The target is L-rhamnose mutarotase from Thermoplasmata.

Target sequence: MRYAFHLRLKEGSEEEYTRRHKNVWPEMLDLLKRAGIRNYSIFIDGTDVFGYWECDNPSATLSAINNSEINSKWQTFMSDIIITPPAERTGTGMDEVFYLP

Starting nanobody, numbered sequentially along the chain: EVQLVESGGGLVQPGGSLTLSCAASGFDLRFNPMAWYRQAPGKKRELVAGITQAGITGYMDSVKGRFTISRDNAKNSVYLQMNSLRAEDTAVYYCATIHYFEGQWIELGDEYNLWGQGTLVTVSS

The predicted pose of the binder on its target:
Amino acid sequence: MRYAFHLRLKEGSEEEYTRRHKNVWPEMLDLLKRAGIRNYSIFIDGTDVFGYWECDNPSATLSAINNSEINSKWQTFMSDIIITPPAERTGTGMDEVFYLP
Amino acid sequence: EVQLVESGGGLVQPGGSLTLSCAASGFDLRFNPMAWYRQAPGKKRELVAGITQAGITGYMDSVKGRFTISRDNAKNSVYLQMNSLRAEDTAVYYCATIHYFEGQWIELGDEYNLWGQGTLVTVSS
């Protein structure tokens, strides 16, 4: 699975978002790798954030991440600067319109 | 054996309030993000609200400020408090499991989630 997403930051949180992602907790990094996340990149332009990641088994990957205490702590840590997307934006992420292997 | 059971639906006047309940059996809610969905006649099912195991919540725009999702891990239950109800809120409401990662509510397909049978909410004068 290739997953792309967009989210918004609260105004004035751009630098803090970048700082937190330059200092991702080692245990959180280990979780992402063990869960099978690959090729994870995050891009920022103002308060717009775009992310991309891959995995081979999305159900197993997301279950391992959701069942982890370190992920819960990370999501809580990030919740003060991320504007949670409206629920209407659920699904498999952004539509993929081009792929070059 | 594993199931989600919704309750609390009914007929209510515009501007009224209802509380929906979702009791889980056969599994532990502490380890799952949970959601309320709704489906009105002739419309696609939509995610109304989600709550993570850490208590992070998300709402669809049309219900933000009126609806509150909560969880009680001791009772293995999730709730939806619905205030200031409108005719447009008339639907069958479903409790379900969901995924949450990097600020995103993620659906992998109906077969990967556990769903309740639904409870009908009718808002009519």
């Amino acid at each position: 699975m290739r997953y792309a997403f967009h989210l918004r930051l609260k105004e004035g949180s751009e630098e803090e978002y970048t700082r937190r992602h330059k200092n991702v907790w080692p245990e959180m990094l280990d979780l992402l790798k063990r869960a099978g996340i690959r090729n994870y990149s995050i891009f920022i332009d103002g308060t717009d954030v775009f992310g991309y990641w891959e995995c081979d088994n999305p159900s197993a990957t997301l279950s391992a991440i959701n069942n982890s205490e370190i992920n819960s702590k990370w999501q809580t840590f990030m919740s003060d600067i991320i504007i949670t997307p409206p629920a209407e934006r659920t699904g498999t992420g952004m539509d993929e319109v081009f792929y070059l292997p | 054996e594993v199931q989600l059971v919704e309750s609390g639906g009914g007929l209510v006047q515009p501007g009224g309030s209802l509380t929906l309940s979702c009791a889980a059996s056969g599994f532990d809610l502490r380890f799952n993000p949970m959601a309320w969905y709704r489906q009105a006649p002739g419309k696609k099912r939509e995610l109304v609200a989600g709550i993570t195991q850490a208590g992070i919540t998300g709402y669809m725009d049309s219900v933000k400020g009126r609806f509150t999702i909560s969880r009680d891990n001791a009772k293995n239950s999730v709730y939806l408090q619905m205030n200031s109800l409108r005719a447009e809120d008339t639907a069958v409401y479903y409790c379900a499991t969901i995924h949450y990662f990097e600020g995103q509510w993620i659906e992998l397909g109906d077969e990967y989630n556990l769903w309740g049978q639904g409870t009908l909410v009718t808002v009519s004068s």

Every structure and binding effect here comes from computation, not from measurement.

## Mutant 1, in CDR2

Weaker or stronger: the binder with I56F?

Prediction: Neither. Binder Ile56 rests against target Gln75 and Ser79, whereas phenylalanine only grazes target Thr84. CDR3 also loses contacts, so the tie has no obvious explanation. The starting design remains the parent, the design that new swaps are made on.

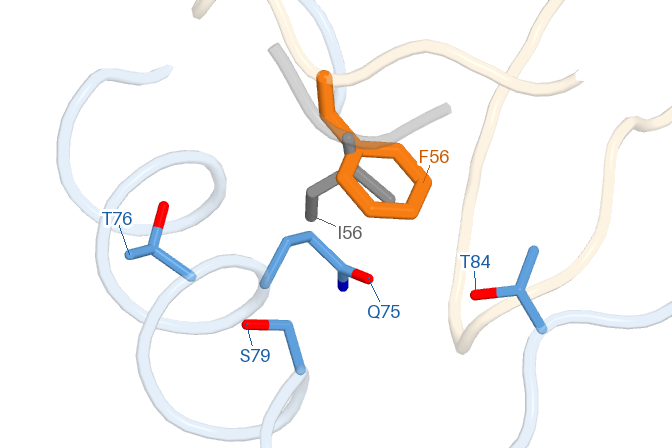
I56F near target Gln75, Ser79 and Thr84, with the old side chain gray, the new one orange and target residues blue. Each close-up shows one of several predicted models, with close polar atoms joined by dashes; the text follows the consensus of the predictions, so the two can differ.

## Mutant 2, in CDR1 and CDR3

Are F31L and Y100F together expected to be affinity-enhancing or affinity-reducing?

Prediction: Expected to be neither. Either residue at binder position 31 only brushes the target. Phe100 keeps the tyrosine's backbone hydrogen bond to target Asn66 and its packing against Gln75, suggesting the hydroxyl is dispensable in this parent.

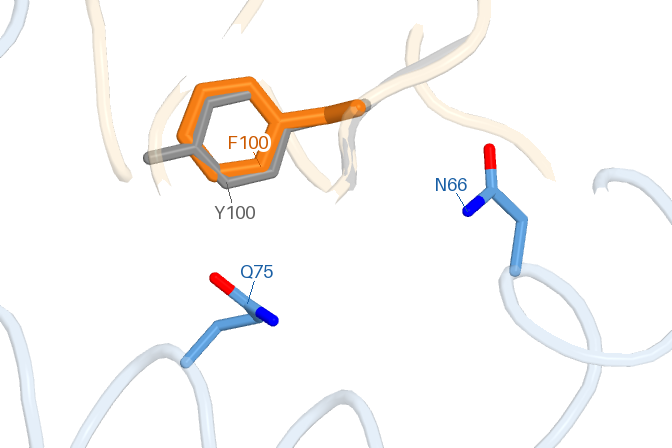
Y100F beside target Asn66 and Gln75.

## Mutant 3, in CDR3

Does H99Y with E107T help or hurt?

Prediction: Helps. Binder position 99 stays against target Leu62 and trades a hydrogen bond to Asn66 for packing on Ser63. Binder Thr107 keeps the backbone bond with target Gly91 but loses glutamate's bond to Thr90. The larger ring may cover the target helix better, though neither swap is tested alone. Both enter the parent.

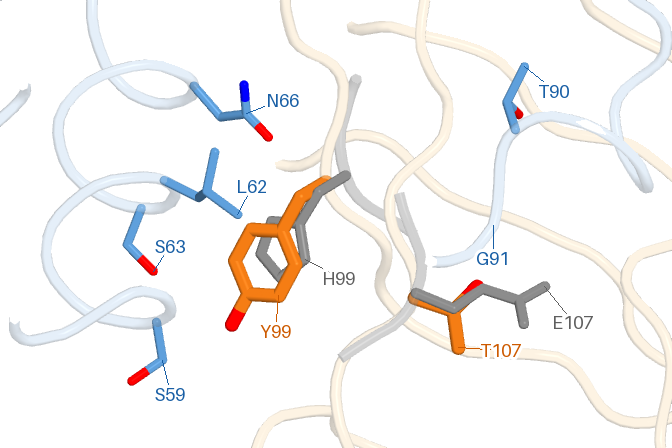
H99Y and E107T with target Leu62, Ser63, Asn66, Thr90 and Gly91.

## Mutant 4, in CDR3

Is the Y99L, Y100Q mutant a stronger or weaker binder than the parent?

Prediction: Weaker. Binder Leu99 gives up the ring's packing against target Leu62 and Ser63, while binder Gln100 shifts its backbone bond from target Asn66 to Asn71. Binder Pro33 and Gln53 also let go of Asn66, suggesting a looser fit along this helix.

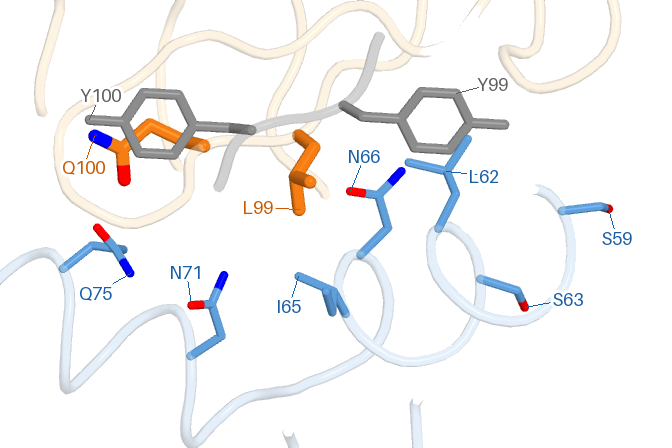
Y99L and Y100Q with target Leu62, Ser63, Asn66, Asn71 and Gln75.

## Mutant 5, in CDR1 and CDR3

Weaker or stronger: the binder with L29F and T107I?

Prediction: Neither. Binder position 29 has no lasting contact with the target either way. Binder Ile107 adds packing on target Gly91 and keeps the backbone bond there, which may explain why the side chain can vary.

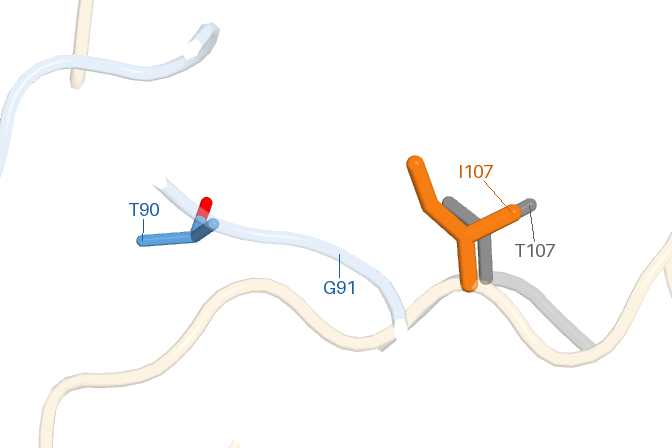
T107I beside target Thr90 and Gly91.

## Mutant 6, in CDR3

Are Y99F and I106V together expected to enhance or reduce affinity?

Prediction: Expected to reduce it. Binder Phe99 still covers target Leu62 and Ser63 and adds Asn66, and binder Val106 still meets target Tyr3 and Leu62. The contacts do not explain the loss.

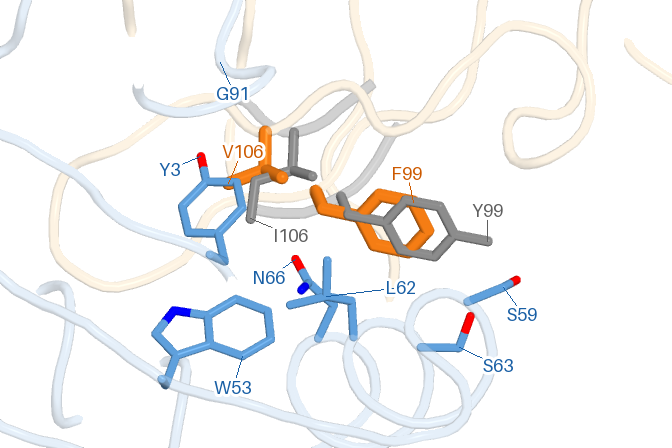
Y99F and I106V with target Tyr3, Leu62, Ser63 and Asn66.

## Mutant 7, in CDR3

Does L108S help or hurt?

Prediction: Hurts badly. Binder Leu108 lies across target Pro58, Ser59 and Leu62. Small, polar serine leaves that patch and only skims target Gly91 and Thr92, while binder Phe101 also loses target Leu62. The likely cost is lost hydrophobic burial.

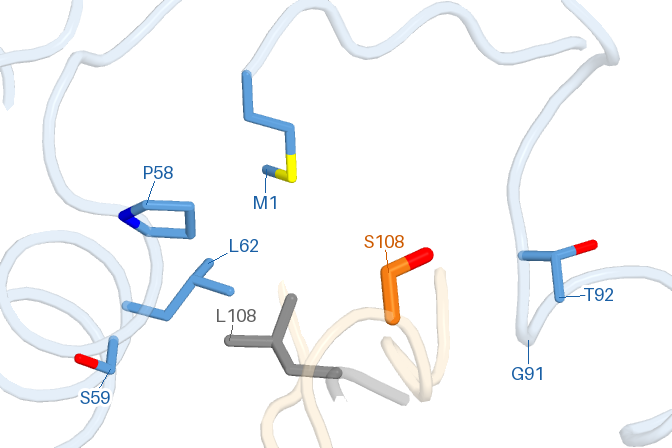
L108S with target Pro58, Ser59, Leu62, Gly91 and Thr92.

## Mutant 8, in CDR3

Is the Y99T, L108E mutant a stronger or weaker binder than the parent?

Prediction: Weaker. Binder Thr99 keeps target Leu62 and exchanges Ser63 for Ile65. Binder Glu108 abandons leucine's patch for target Tyr3. A carboxylate probably suits that largely nonpolar patch poorly, but either swap could be responsible.

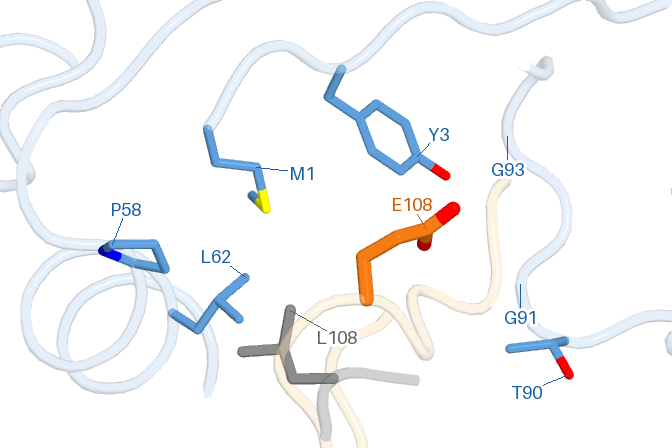
L108E with target Tyr3, Pro58 and Leu62.

## Mutant 9, in CDR3

Weaker or stronger: the binder with G103M?

Prediction: Stronger. Binder Gly103 hardly reaches the target. Methionine settles against target Ile82 and Pro85, and its backbone bonds to Gln75. The flexible nonpolar chain appears to fill space that glycine leaves empty. G103M joins the parent.

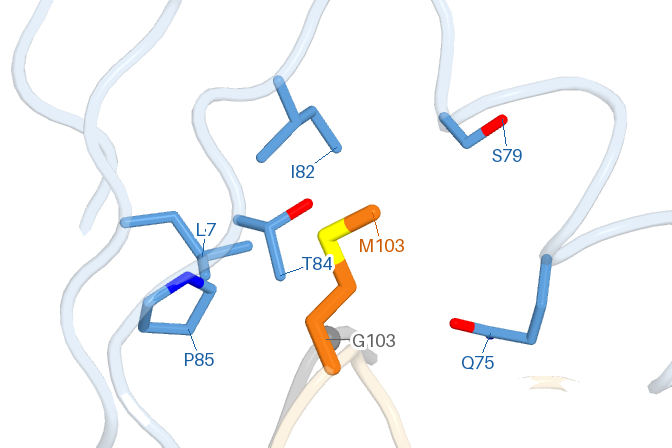
G103M with target Gln75, Ile82 and Pro85.

## Mutant 10, in CDR2

Is G58Y expected to be affinity-enhancing or affinity-reducing?

Prediction: Expected to be strongly reducing. Binder Gly58 sits just within reach of target Ala87. Tyrosine finds no steady partner, and Ala87 loses both its packing with binder Leu47 and its backbone bond with binder Tyr59. There is probably no room for a ring.

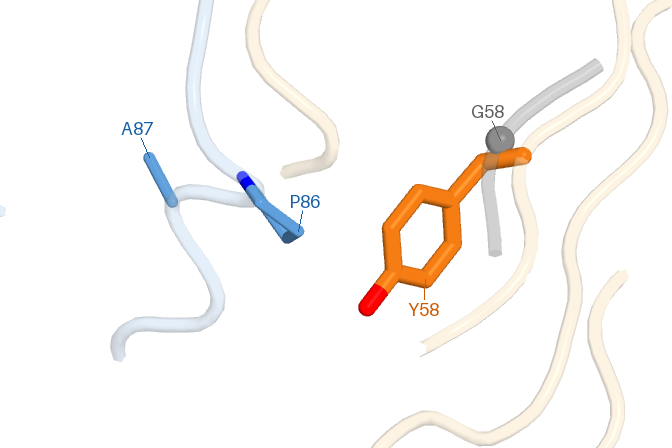
G58Y near target Pro86 and Ala87.

## Mutant 11, in CDR3

Does F101L with I106V help or hurt?

Prediction: Hurts greatly. Binder Phe101 nestles among target Leu32, Tyr40, Trp53, Leu62 and Ile65, and leucine no longer reaches Leu32 or Tyr40. Binder Val106 keeps isoleucine's partners. An underfilled hydrophobic pocket is plausible, although I106V, also present in mutant 6, may contribute.

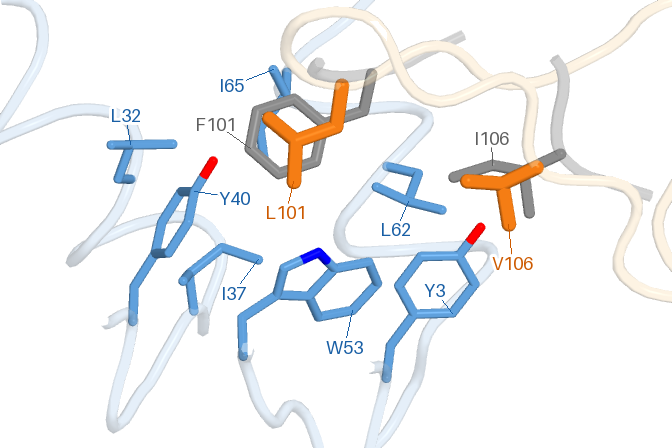
F101L and I106V with target Tyr3, Leu32, Tyr40, Trp53 and Leu62.

## Mutant 12, in CDR2 and CDR3

Is the Y59R, Y99M mutant a stronger or weaker binder than the parent?

Prediction: Much weaker. In the parent, binder Tyr59 pairs backbones with target Ala87, and binder Tyr99 now leans on target Ser59 and Leu62. The mutant cannot be placed reliably on the target, so what replaces those contacts is unknown.

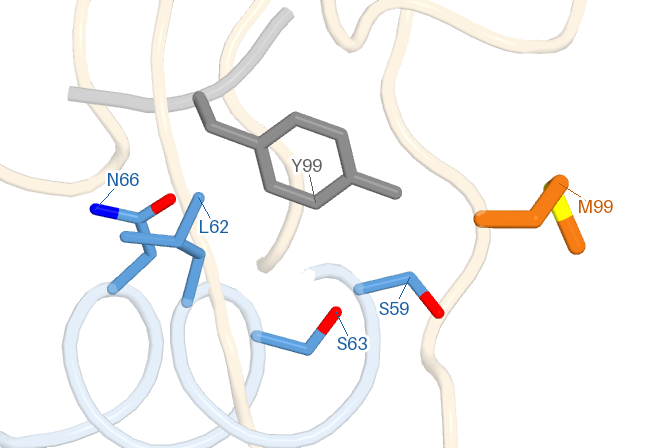
Y99M, laid onto the parent's pose, with target Ser59 and Leu62.

## Mutant 13, in CDR3

Weaker or stronger: the binder with W105V?

Prediction: Far weaker. In this parent, binder Trp105 covers target Ala87 and makes a backbone bond with Gly91. Small, branched valine may fail to support that arrangement, but its modelled position is too uncertain to tell.

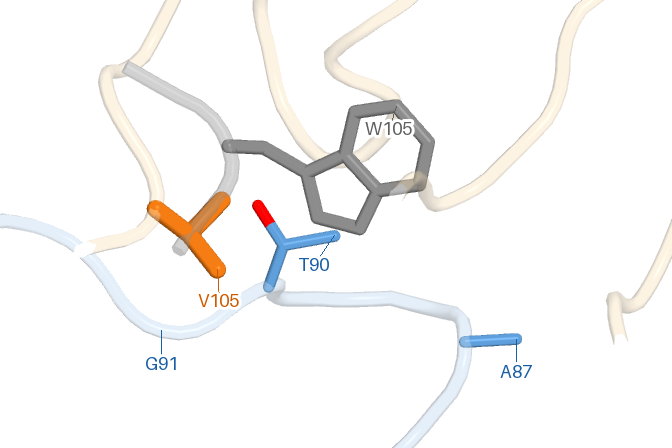
W105V with target Ala87, Thr90 and Gly91.

## Mutant 14, in CDR3

Is Y100R expected to enhance or reduce affinity?

Prediction: Expected to reduce it sharply. Binder Tyr100 lies against target Gln75, its backbone bonded to Asn66, while arginine yields no trustworthy complex. Since phenylalanine is tolerated and glutamine appears in a losing pair, this position seems to prefer an aromatic ring.

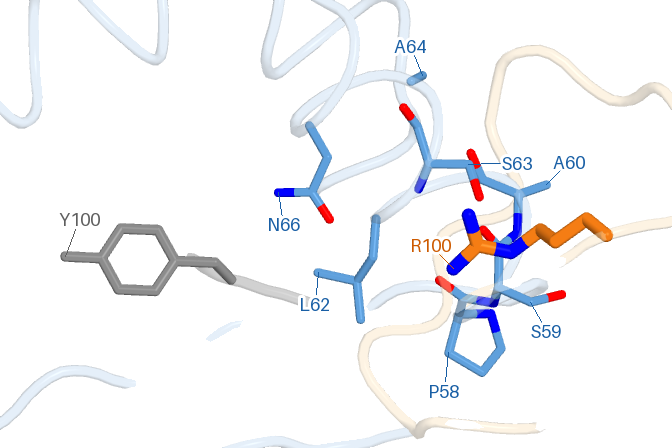
Y100R, laid onto the parent's pose, with target Leu62, Ser63 and Asn66.

## Mutant 15, in CDR3

Does M103G with Y112D help or hurt?

Prediction: Hurts. Returning binder position 103 to glycine gives up the packing against target Ile82 and Pro85 and the bond to Gln75. Binder Asp112 touches target Ser59 as tyrosine does. Undoing mutant 9 could explain the loss, leaving the effect of Y112D unclear.

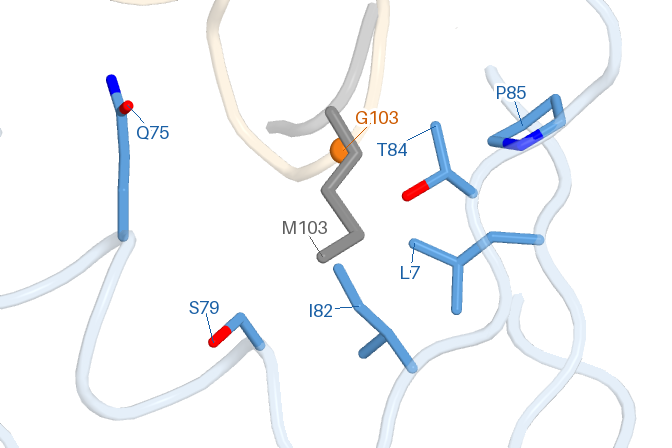
M103G with target Gln75, Ile82 and Pro85.

## Mutant 16, in CDR3

Is the Y99A mutant a stronger or weaker binder than the parent?

Prediction: Much weaker. Alanine keeps target Leu62 but loses Ser59, and binder Phe101 slips away from target Tyr40 and Leu62. The tyrosine may both cover the helix and help seat the nearby phenylalanine.

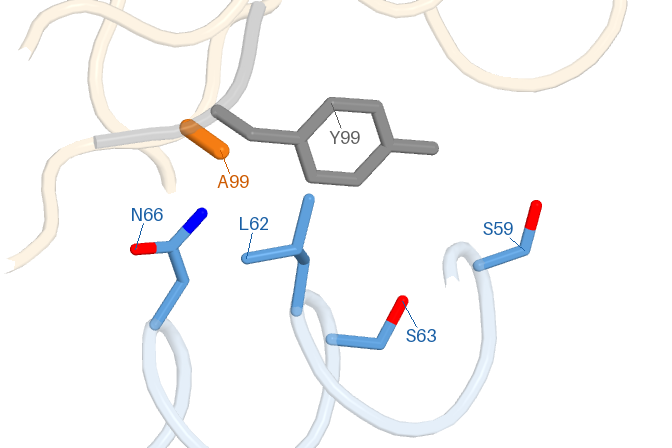
Y99A beside target Ser59 and Leu62.

## Mutant 17, in CDR3

Weaker or stronger: the binder with F101S?

Prediction: Far weaker. Serine loses target Leu32, Tyr40 and Trp53 and only brushes Leu62, Ile65 and Asn66. This single swap supports the idea that the pocket needs a large hydrophobic occupant.

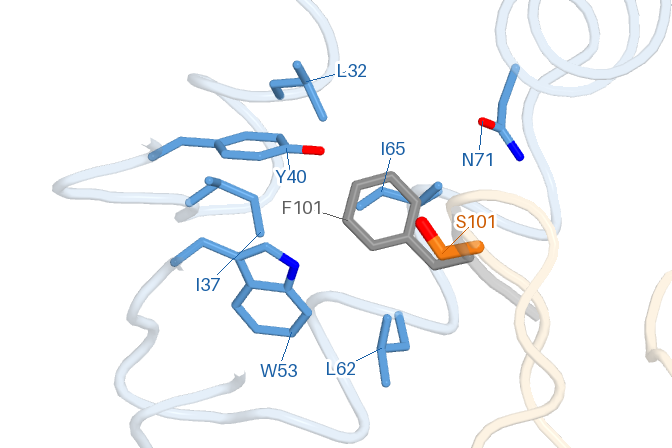
F101S with target Leu32, Tyr40, Trp53, Leu62 and Ile65.

## Mutant 18, in CDR3

Are Q104G and L108V together expected to be affinity-enhancing or affinity-reducing?

Prediction: Expected to be severely reducing. In the parent, binder Gln104 lies on target Tyr3 and Phe5, and binder Leu108 on target Met1, Pro58, Ser59 and Leu62. Shortening both may strip away that packing, but the mutant has no dependable pose to show it.

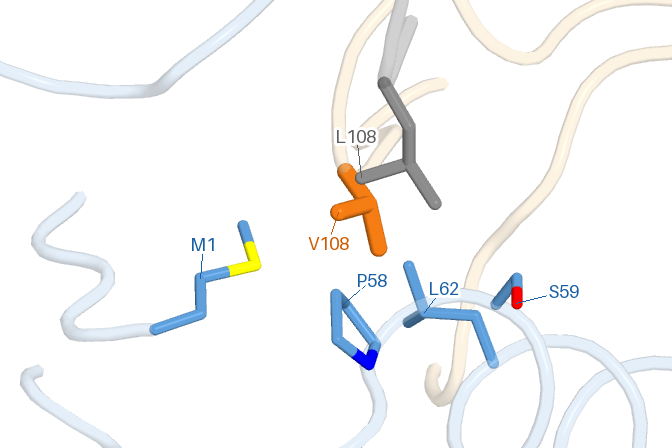
L108V, laid onto the parent's pose, with target Met1, Pro58, Ser59 and Leu62.

## Mutant 19, in CDR2 and CDR3

Does I56F with M103W help or hurt?

Prediction: Helps. Binder Trp103 loses methionine's backbone bond but keeps target Ile82 and Pro85 and adds packing against Leu7, Gln75 and Met78. Binder Phe56 rests on target Ser72, Gln75 and Thr76, where isoleucine now makes only glancing contact. The broad indole plausibly fills its mostly nonpolar site better. I56F alone is neutral in mutant 1 but sits differently here, so the credit cannot be divided. Both swaps are kept.

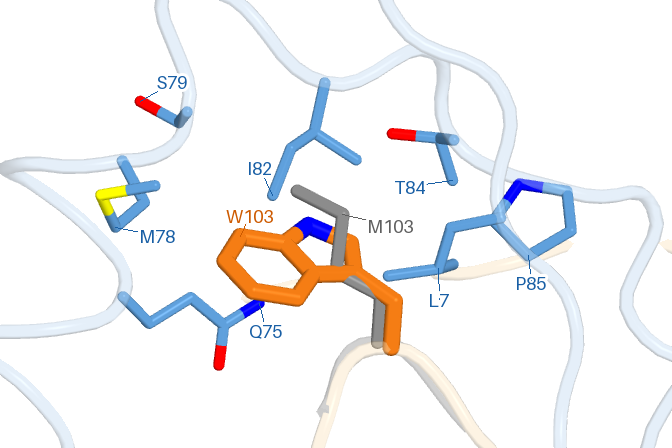
M103W with target Leu7, Gln75, Met78, Ile82 and Pro85.

## What does this target want?

Mutant 19 is the best design, predicted to bind far better than the start and with a confidently modelled interface. It carries I56F, H99Y, G103W (by way of methionine) and E107T.

Final sequence: EVQLVESGGGLVQPGGSLTLSCAASGFDLRFNPMAWYRQAPGKKRELVAGITQAGFTGYMDSVKGRFTISRDNAKNSVYLQMNSLRAEDTAVYYCATIYYFEWQWITLGDEYNLWGQGTLVTVSS

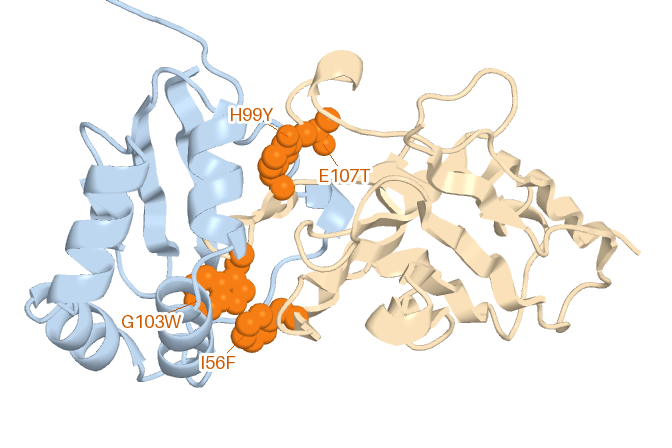
The final complex, with the target pale blue, the binder pale orange and side chains that differ from the start as orange spheres.

The predictions favor large hydrophobic side chains in CDR3. Binder Phe101 fills the pocket around target Tyr40 and Trp53, and binder Tyr99 and Leu108 cover the helix around target Leu62. Methionine or tryptophan at binder position 103 reaches target Ile82 and Pro85. The predictions also favor keeping the binder's Trp105, an aromatic ring at 100 and tiny Gly58. Support for binder Tyr59, Gln104 and Ile106 comes only from paired swaps, while positions 29, 31, 56 and 107 tolerate the alternatives tried.

They disfavor shrinking the binder's hydrophobic anchors or replacing them with small polar or charged residues, and adding bulk at position 58, beside the backbone pairing with target Ala87.